# Design review: a minibinder for a PTS system IIB component

## The starting design and how it sits

The starting design is a 71-residue helical minibinder directed at the IIB component of a phosphotransferase system (PTS) from the Terrabacteria group.

Target sequence: MNILLICNAGMSTGIMRLRLEDELKRRGIEGSVNAVPLVELDDYIESAEVFLLGPQIRFAKDDVAAKAGNKLTMVIAPQDFGAMNAKKVMDDIIGNGVNV

Starting binder sequence: SYKKDMLEALQSEEGRFKITLVYLEFAAQERATLRAYKAAGYKSEKLRRALDAYREVVGMYASALREFANQ

Modelled complex:
């Protein structure tokens, strides 16, 4: 599962990326998590399987979903990003039918 | 609700640190976005949408932190 985290926040984005990677490892799911700002999105579209938007850029959801095609595009809830709750985020990804 | 989940997370030292970090970073980025929006003459729709999104999320974090402080 290749996750693209789209967020313009510096250190908190980096920490969330690491916690999502740890969650993939903990669940035995192969893949990677890359974090990019919205302006760099086009460079990662083909390799990404799941597109996660930070809550502060939720206005871009429709634009990102148009580029992602049939791949899951999801906005992380403010409470889940604030608490860096990677477990809840992964549960939501799987609940949206992404095969593992 | 977001507030119940955030107040629960704020009960631990680790949760208080993480939420405060995200709050402070988003607040700083809101201020930077506002400066860029002003520099664009208040005419960039992209910057306006970004500013509105930052303000809403920063407001949600501030509200939860304020409520926690009153407990």
């Amino acid at each position: 599962m290749n996750i693209l985290l789209i967020c313009n926040a510096g250190m908190s984005t980096g920490i969330m990326r690491l916690r999502l990677e740890d969650e993939l490892k903990r669940r035995g799911i192969e893949g990677s998590v890359n974090a990019v700002p919205l302006v760099e999105l086009d460079d990662y579209i083909e390799s990404a399987e799941v597109f996660l938007l930070g809550p502060q850029i939720r206005f871009a959801k429709d634009d990102v979903a148009a580029k992602a095609g049939n791949k899951l595009t999801m906005v992380i809830a403010p409470q889940d990003f604030g608490a860096m709750n990677a477990k809840k985020v992964m549960d939501d990804i799987i609940g949206n039918g992404v095969n593992v | 609700s977001y507030k119940k989940d955030m107040l629960e997370a704020l009960q631990s030292e680790e949760g208080r640190f993480k939420i405060t970090l995200v709050y402070l970073e988003f607040a700083a980025q809101e201020r930077a976005t506002l400066r860029a929006y002003k520099a664009a003459g208040y005419k960039s729709e992209k910057l306006r949408r970004a500013l509105d999104a930052y303000r809403e999320v920063v407001g949600m974090y501030a509200s939860a932190l304020r409520e926690f402080a009153n407990q």

All structures and outcomes here are computed, not measured, and each verdict reflects how a structure prediction model rates the interface.

The binder's first helix leans on target Gln79. Its second helix lies across target Met11, Ser12 and the stretch from Phe81 to Met84, with binder Glu25 hydrogen bonding to the backbone of Met11 and Ser12. The third helix follows the target loop from Pro55 to Phe59 and continues to target Pro78 and Gly82. Each step alters the current lead, meaning the best design so far, and its swaps carry forward only if the variant scores above that lead.

## The first and third helices

Step 1 combines Y2T and E56Y, and the variant scores far below the starting design. In that design, binder Tyr2 rests against target Gln79, while binder Glu56 lies along target Arg58 and forms a salt bridge with it. Threonine offers less surface than tyrosine, and a tyrosine at position 56 has no negative charge to pair with arginine. The variant cannot be placed reliably on the target, however, and neither swap can be blamed alone.

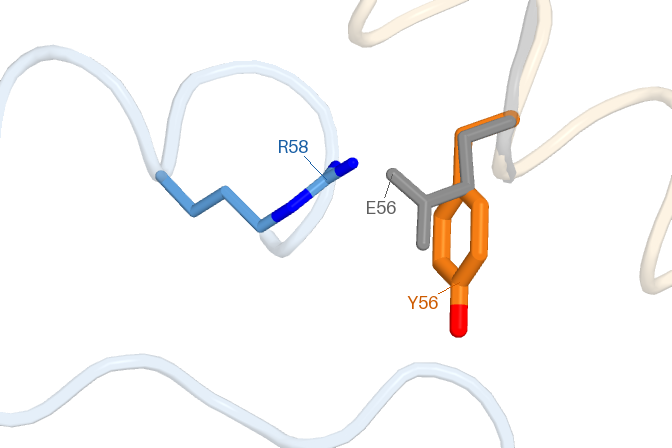
E56Y beside target Arg58, with the variant laid onto the earlier design's pose, the old side chain in gray, the new one in orange and the target in blue. These views use one predicted model apiece and draw its polar contacts as dashes; a bond that most other predictions lack is treated as absent in the text.

In step 2, Y61I also scores far below the start. Binder Tyr61 hydrogen bonds to the backbone of target Pro78 and lies against both Pro78 and Gly82. With isoleucine there, the prediction settles on no trustworthy arrangement. Isoleucine is hydrophobic but short and branched, so the likely cost is the loss of the ring's reach, its hydroxyl, or both.

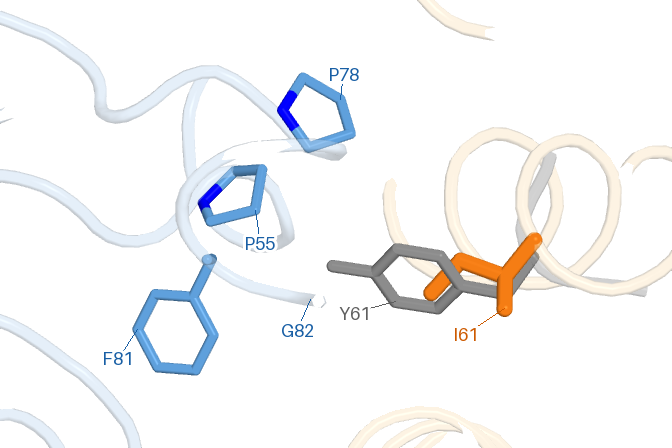
Y61I with target Pro55, Pro78, Phe81 and Gly82.

Step 3 makes the swap K46F, which scores far above the start and becomes the current lead. Binder Lys46 has no lasting contact with the target, whereas Phe46 settles against target Leu38 and Phe59. An aromatic ring plausibly covers this nonpolar patch better than a flexible, charged chain can.

Contacts shift elsewhere too. Binder Ile19 gains a backbone-to-backbone hydrogen bond with target Gly82, and binder Gln29 bonds to the backbone of target Ala9, while the backbone of binder Ala53 loses its bond to target Arg58.

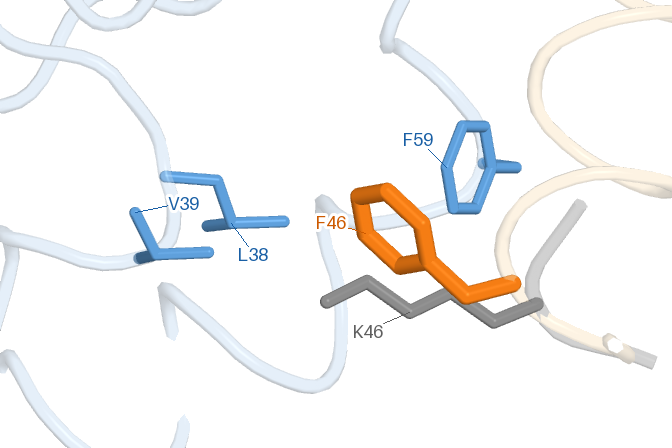
K46F with target Leu38, Val39 and Phe59.

With M6Q, step 4 scores far below the current lead. Binder Met6 sits against target Gln79, and the glutamine that replaces it does the same. The only other change is the return of the bond between binder Ala53 and target Arg58, so the contacts do not explain the drop. A polar amide may simply fit less well where the first helix meets the target.

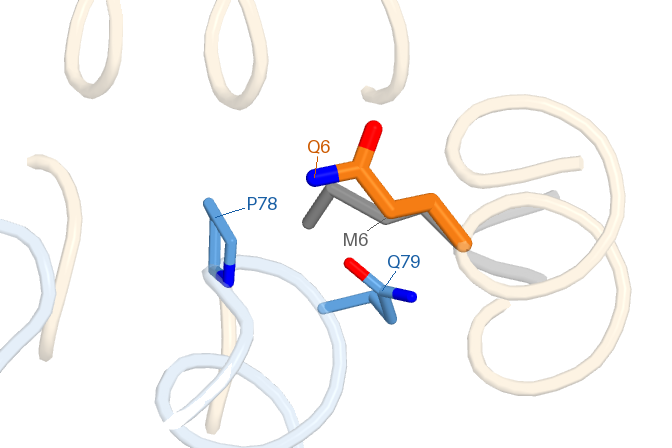
M6Q beside target Pro78 and Gln79.

Step 5 tries Y61T and lands far below the current lead. As with isoleucine, no dependable pose emerges. Threonine has a hydroxyl, but it is probably held too close to the helix to reach the backbone of target Pro78, and there is no ring to cover target Pro78 and Gly82. A hydroxyl alone does not appear to stand in for binder Tyr61.

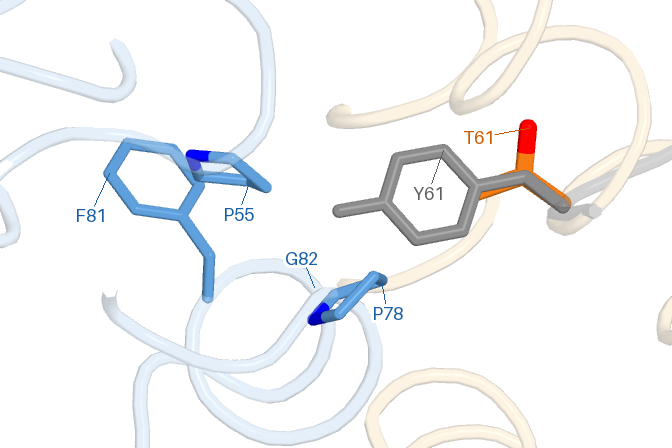
Y61T laid onto the earlier design's pose, with target Pro55, Pro78, Phe81 and Gly82.

M6F and R49K come together in step 6, and the pair scores below the current lead. Binder Phe6 keeps methionine's contact with target Gln79 and also reaches target Pro78. Binder Lys49 lies against target Phe59, as the arginine does. The added contact brings no net benefit, and this step alone cannot show which swap carries the cost.

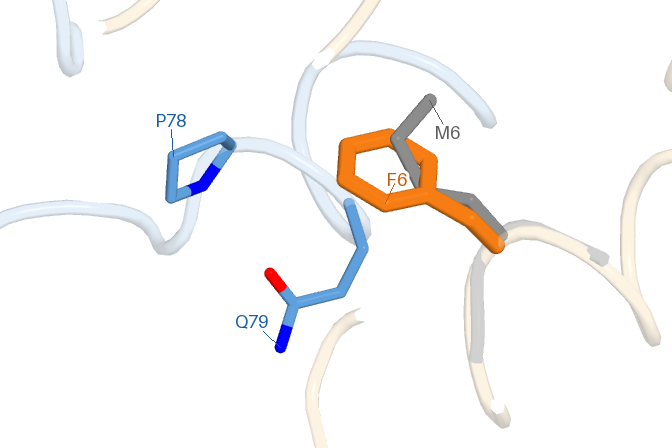
M6F beside target Pro78 and Gln79.

## Around the target loop from Pro55 to Phe59

Step 7 introduces A53N and scores far above the current lead, so Asn53 joins Phe46 in the design carried forward. Binder Ala53 only rests against target Gln56. Asparagine hydrogen bonds to the backbone of target Pro55 and Gln56, bonds to target Arg58, and touches target Phe59.

Its short amide can both donate and accept hydrogen bonds, which seems well matched to a loop with exposed backbone groups. Binder Phe26 also gains contact with target Pro55, while binder Glu25 and Glu56 stop packing against target Met11 and Arg58, respectively.

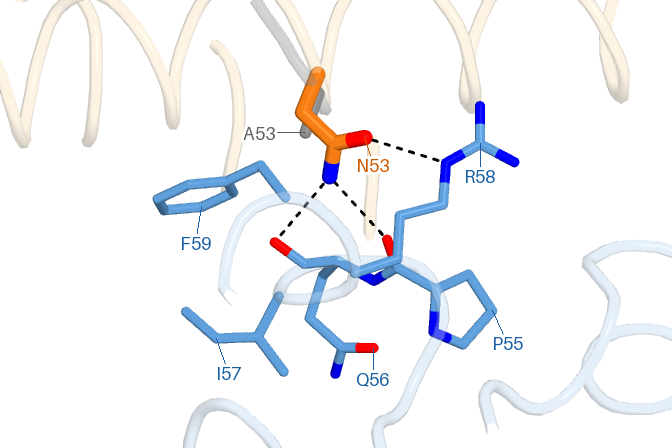
A53N with target Pro55, Gln56, Ile57, Arg58 and Phe59.

F46L, in step 8, scores far below the new lead. Binder Leu46 still meets target Phe59 but no longer reaches target Leu38, and binder Asn53 loses its hydrogen bond to target Arg58. Hydrophobic character alone therefore looks insufficient. The larger, flat ring of phenylalanine seems to be what lets this position span the patch.

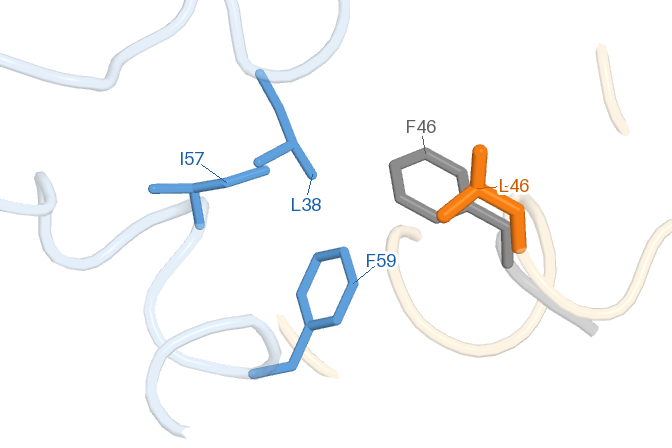
F46L with target Leu38, Ile57 and Phe59.

Step 9 changes the same position with F46R, and the result is again far below the current lead. Binder Arg46 only grazes target Leu38 and Asp63, giving up the ring's contact with target Phe59. Binder Leu21 picks up target Ser12, and binder Asn53 adds a hydrogen bond to the backbone of target Phe59, but these do not compensate. Taken with the original lysine, the result suggests that a long, positive side chain suits this site poorly, despite the nearby aspartate.

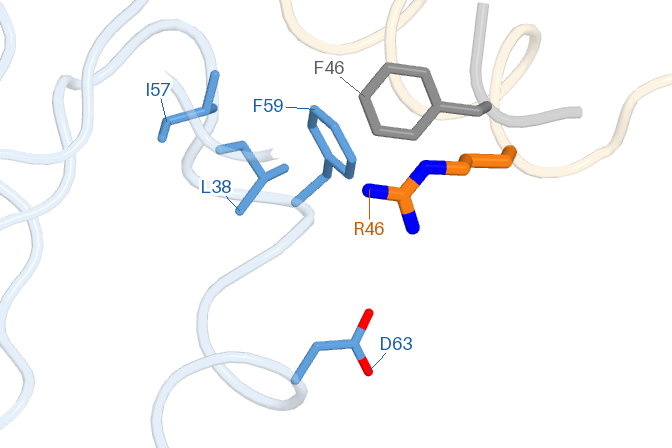
F46R with target Leu38, Ile57, Phe59 and Asp63.

In step 10, A50L and N53W together score far below the current lead. Binder Leu50 touches target Phe59, just as alanine does. Binder Trp53 spreads over target Gln56, Arg58 and Phe59 but makes none of asparagine's hydrogen bonds, while binder Glu25 regains its packing against target Met11. Trading those bonds for bulk is a plausible cause, although crowding from the leucine could also contribute.

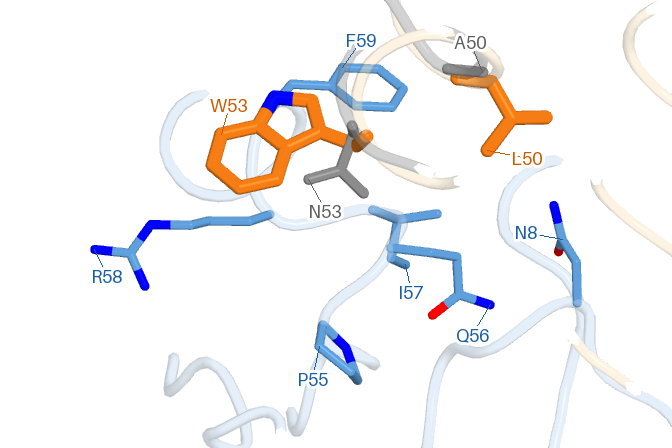
N53W and A50L with target Asn8 and the loop from Pro55 to Phe59.

## The surface around target Pro55, Gln56 and Phe81

Step 11 removes a side chain with Y61G, and the variant scores far below the current lead. Glycine has nothing to replace the contacts of binder Tyr61 with target Pro78 and Gly82, and it may also loosen the helix. The binder's placement becomes uncertain, as it does with isoleucine and threonine. These results suggest that the tyrosine anchors the pose, though they do not separate the role of its ring from that of its hydroxyl.

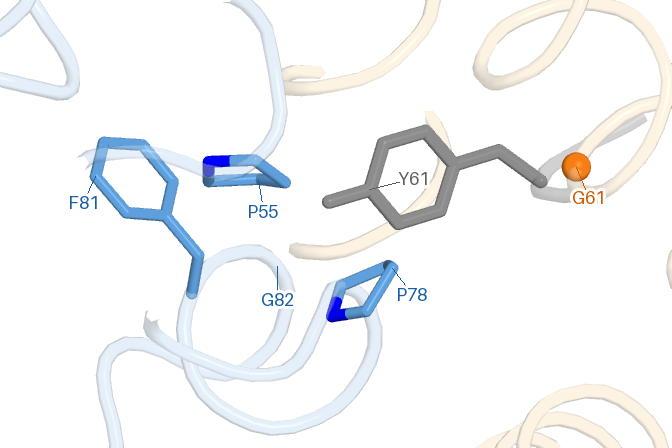
Y61G with target Pro55, Pro78, Phe81 and Gly82.

F26G puts step 12 below the current lead. Binder Phe26 fits against target Pro55, Gln56 and Phe81, whereas glycine keeps no consistent contact. The hydrogen bonds from binder Ile19 to target Gly82 and from binder Tyr54 to target Asn8 also disappear.

In exchange, binder Thr33 bonds to target Asn8, and binder Leu21 and Glu25 come against target Ser12 and Met11, respectively. That rearrangement may help explain why removing this ring costs less than removing binder Tyr61.

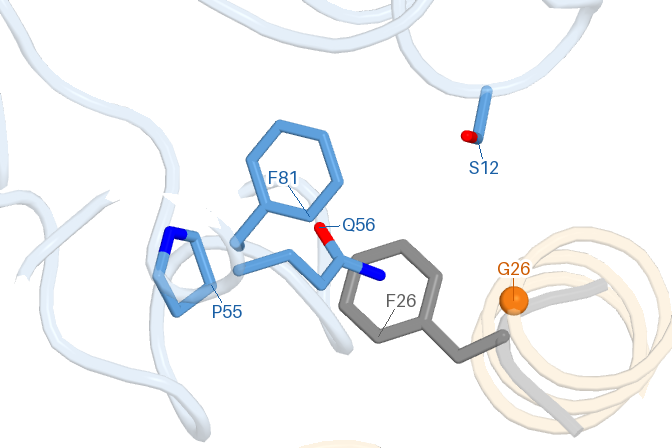
F26G with target Ser12, Pro55, Gln56 and Phe81.

Step 13 tests N53S, which scores far below the current lead. Binder Ser53 keeps the hydrogen bond to the backbone of target Gln56 and the contact with target Phe59, but loses the bonds to target Pro55 and Arg58. Renewed packing of binder Glu25 against target Met11 does not make up the difference. Being small and polar is apparently not enough here, since asparagine's amide links parts of the loop that serine's hydroxyl does not.

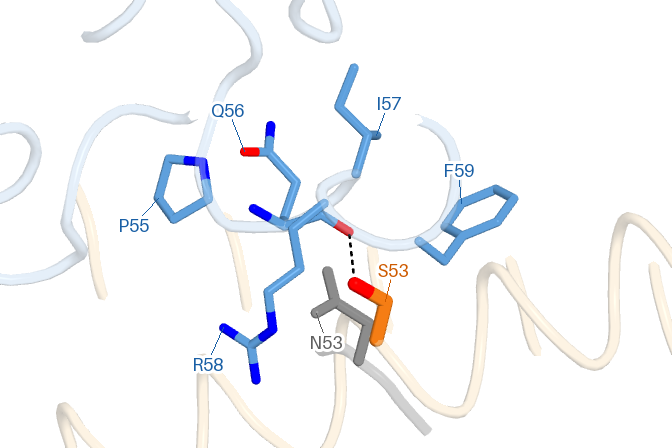
N53S with target Pro55, Gln56, Ile57, Arg58 and Phe59.

## Near target Phe59, Gln79 and Arg19

R49K on its own, in step 14, scores about level with the current lead and is not carried forward. Binder Arg49 lies against target Phe59 and hydrogen bonds to its backbone. Lysine keeps the packing and drops the bond, which suggests that the bond adds little. This also points to M6F as the likelier source of the decline in step 6, although that comparison uses a design without binder Asn53.

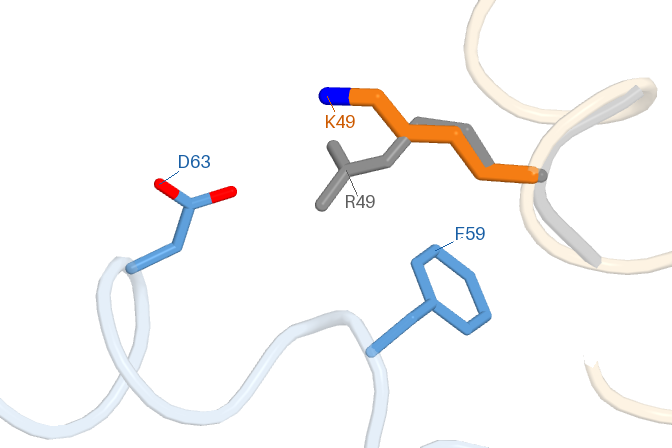
R49K beside target Phe59 and Asp63.

Step 15 pairs Y2W with K18N and scores above the current lead, so both swaps are kept. At binder position 2, tyrosine and tryptophan alike only brush target Gln79. Binder Lys18 touches target Ala83 and Met84 and bonds to the backbone of Ala83, but it also holds a positive charge close to target Arg19. Asn18 retains just the Met84 contact.

Relief of that charge repulsion is a reasonable explanation, but neither swap is tested alone, so the credit belongs to the pair. Elsewhere, binder Met6 reaches target Pro78 and binder Glu25 packs against target Met11, while binder Gln29 loses its bond to the backbone of target Ala9.

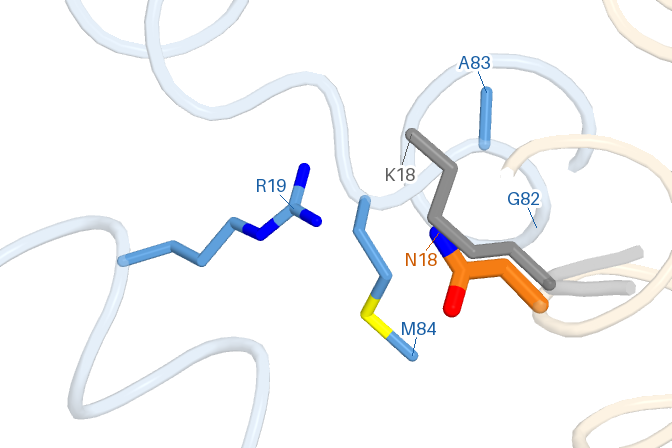
K18N with target Arg19, Gly82, Ala83 and Met84.

In step 16, R49L scores about the same as the current lead, and the arginine stays. Like lysine, binder Leu49 keeps contact with target Phe59 without bonding to its backbone. Since all three side chains perform similarly, positive charge seems dispensable here, and a nonpolar stretch beside the target's ring appears sufficient.

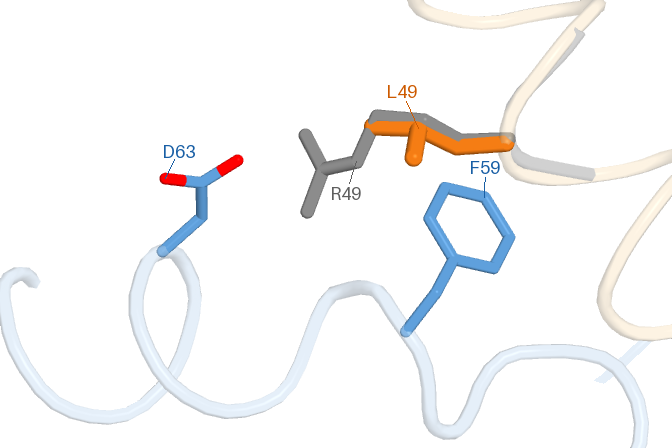
R49L beside target Phe59 and Asp63.

## The whole interface

The best design of the series comes from step 15. It carries Y2W, K18N, K46F and A53N, scores far above the start, and has a confidently predicted interface.

Final binder sequence: SWKKDMLEALQSEEGRFNITLVYLEFAAQERATLRAYKAAGYKSEFLRRALDNYREVVGMYASALREFANQ

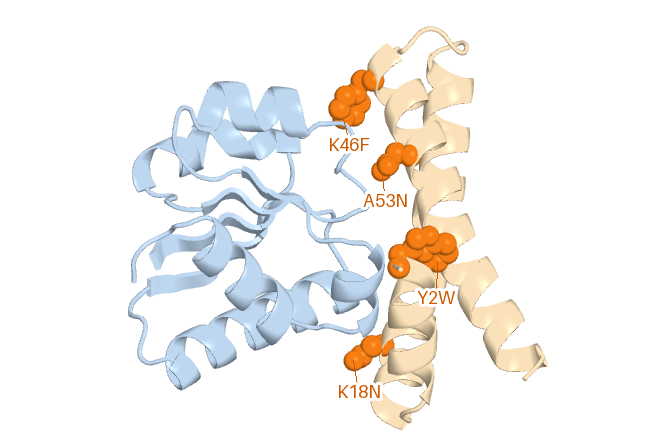
The whole final complex, with the target in pale blue, the binder in pale orange and the side chains that differ from the start as orange spheres.

The predictions favor a binder whose third helix supplies three particular side chains. Phenylalanine at position 46 spans target Leu38 and Phe59, where leucine, lysine and arginine all fall well short. Asparagine at position 53 hydrogen bonds into the target's Pro55 to Phe59 loop and is strongly preferred to alanine or serine. Tyrosine at position 61 covers target Pro78 and Gly82 while bonding to the backbone of Pro78.

In support, the predictions favor keeping binder Phe26 against target Pro55, Gln56 and Phe81, and binder Met6 beside target Pro78 and Gln79. A neutral residue at binder position 18 may suit the neighborhood of target Arg19, which forms a salt bridge with binder Glu14 in the final model, though that evidence comes from paired swaps. Binder Glu25 bonds to target Met11 and Ser12, and binder Glu56 pairs with target Arg58, but neither is varied alone. Binder position 49 is tolerant, accepting arginine, lysine or leucine.

For the best predicted binding, avoid shrinking the aromatic side chains at binder positions 26, 46 and 61, placing positive charge at 46, or putting glutamine at 6. Adding bulk at 50 and 53 together is also disfavored. Along that loop, the predictions prefer a compact amide that matches the target's hydrogen-bonding groups.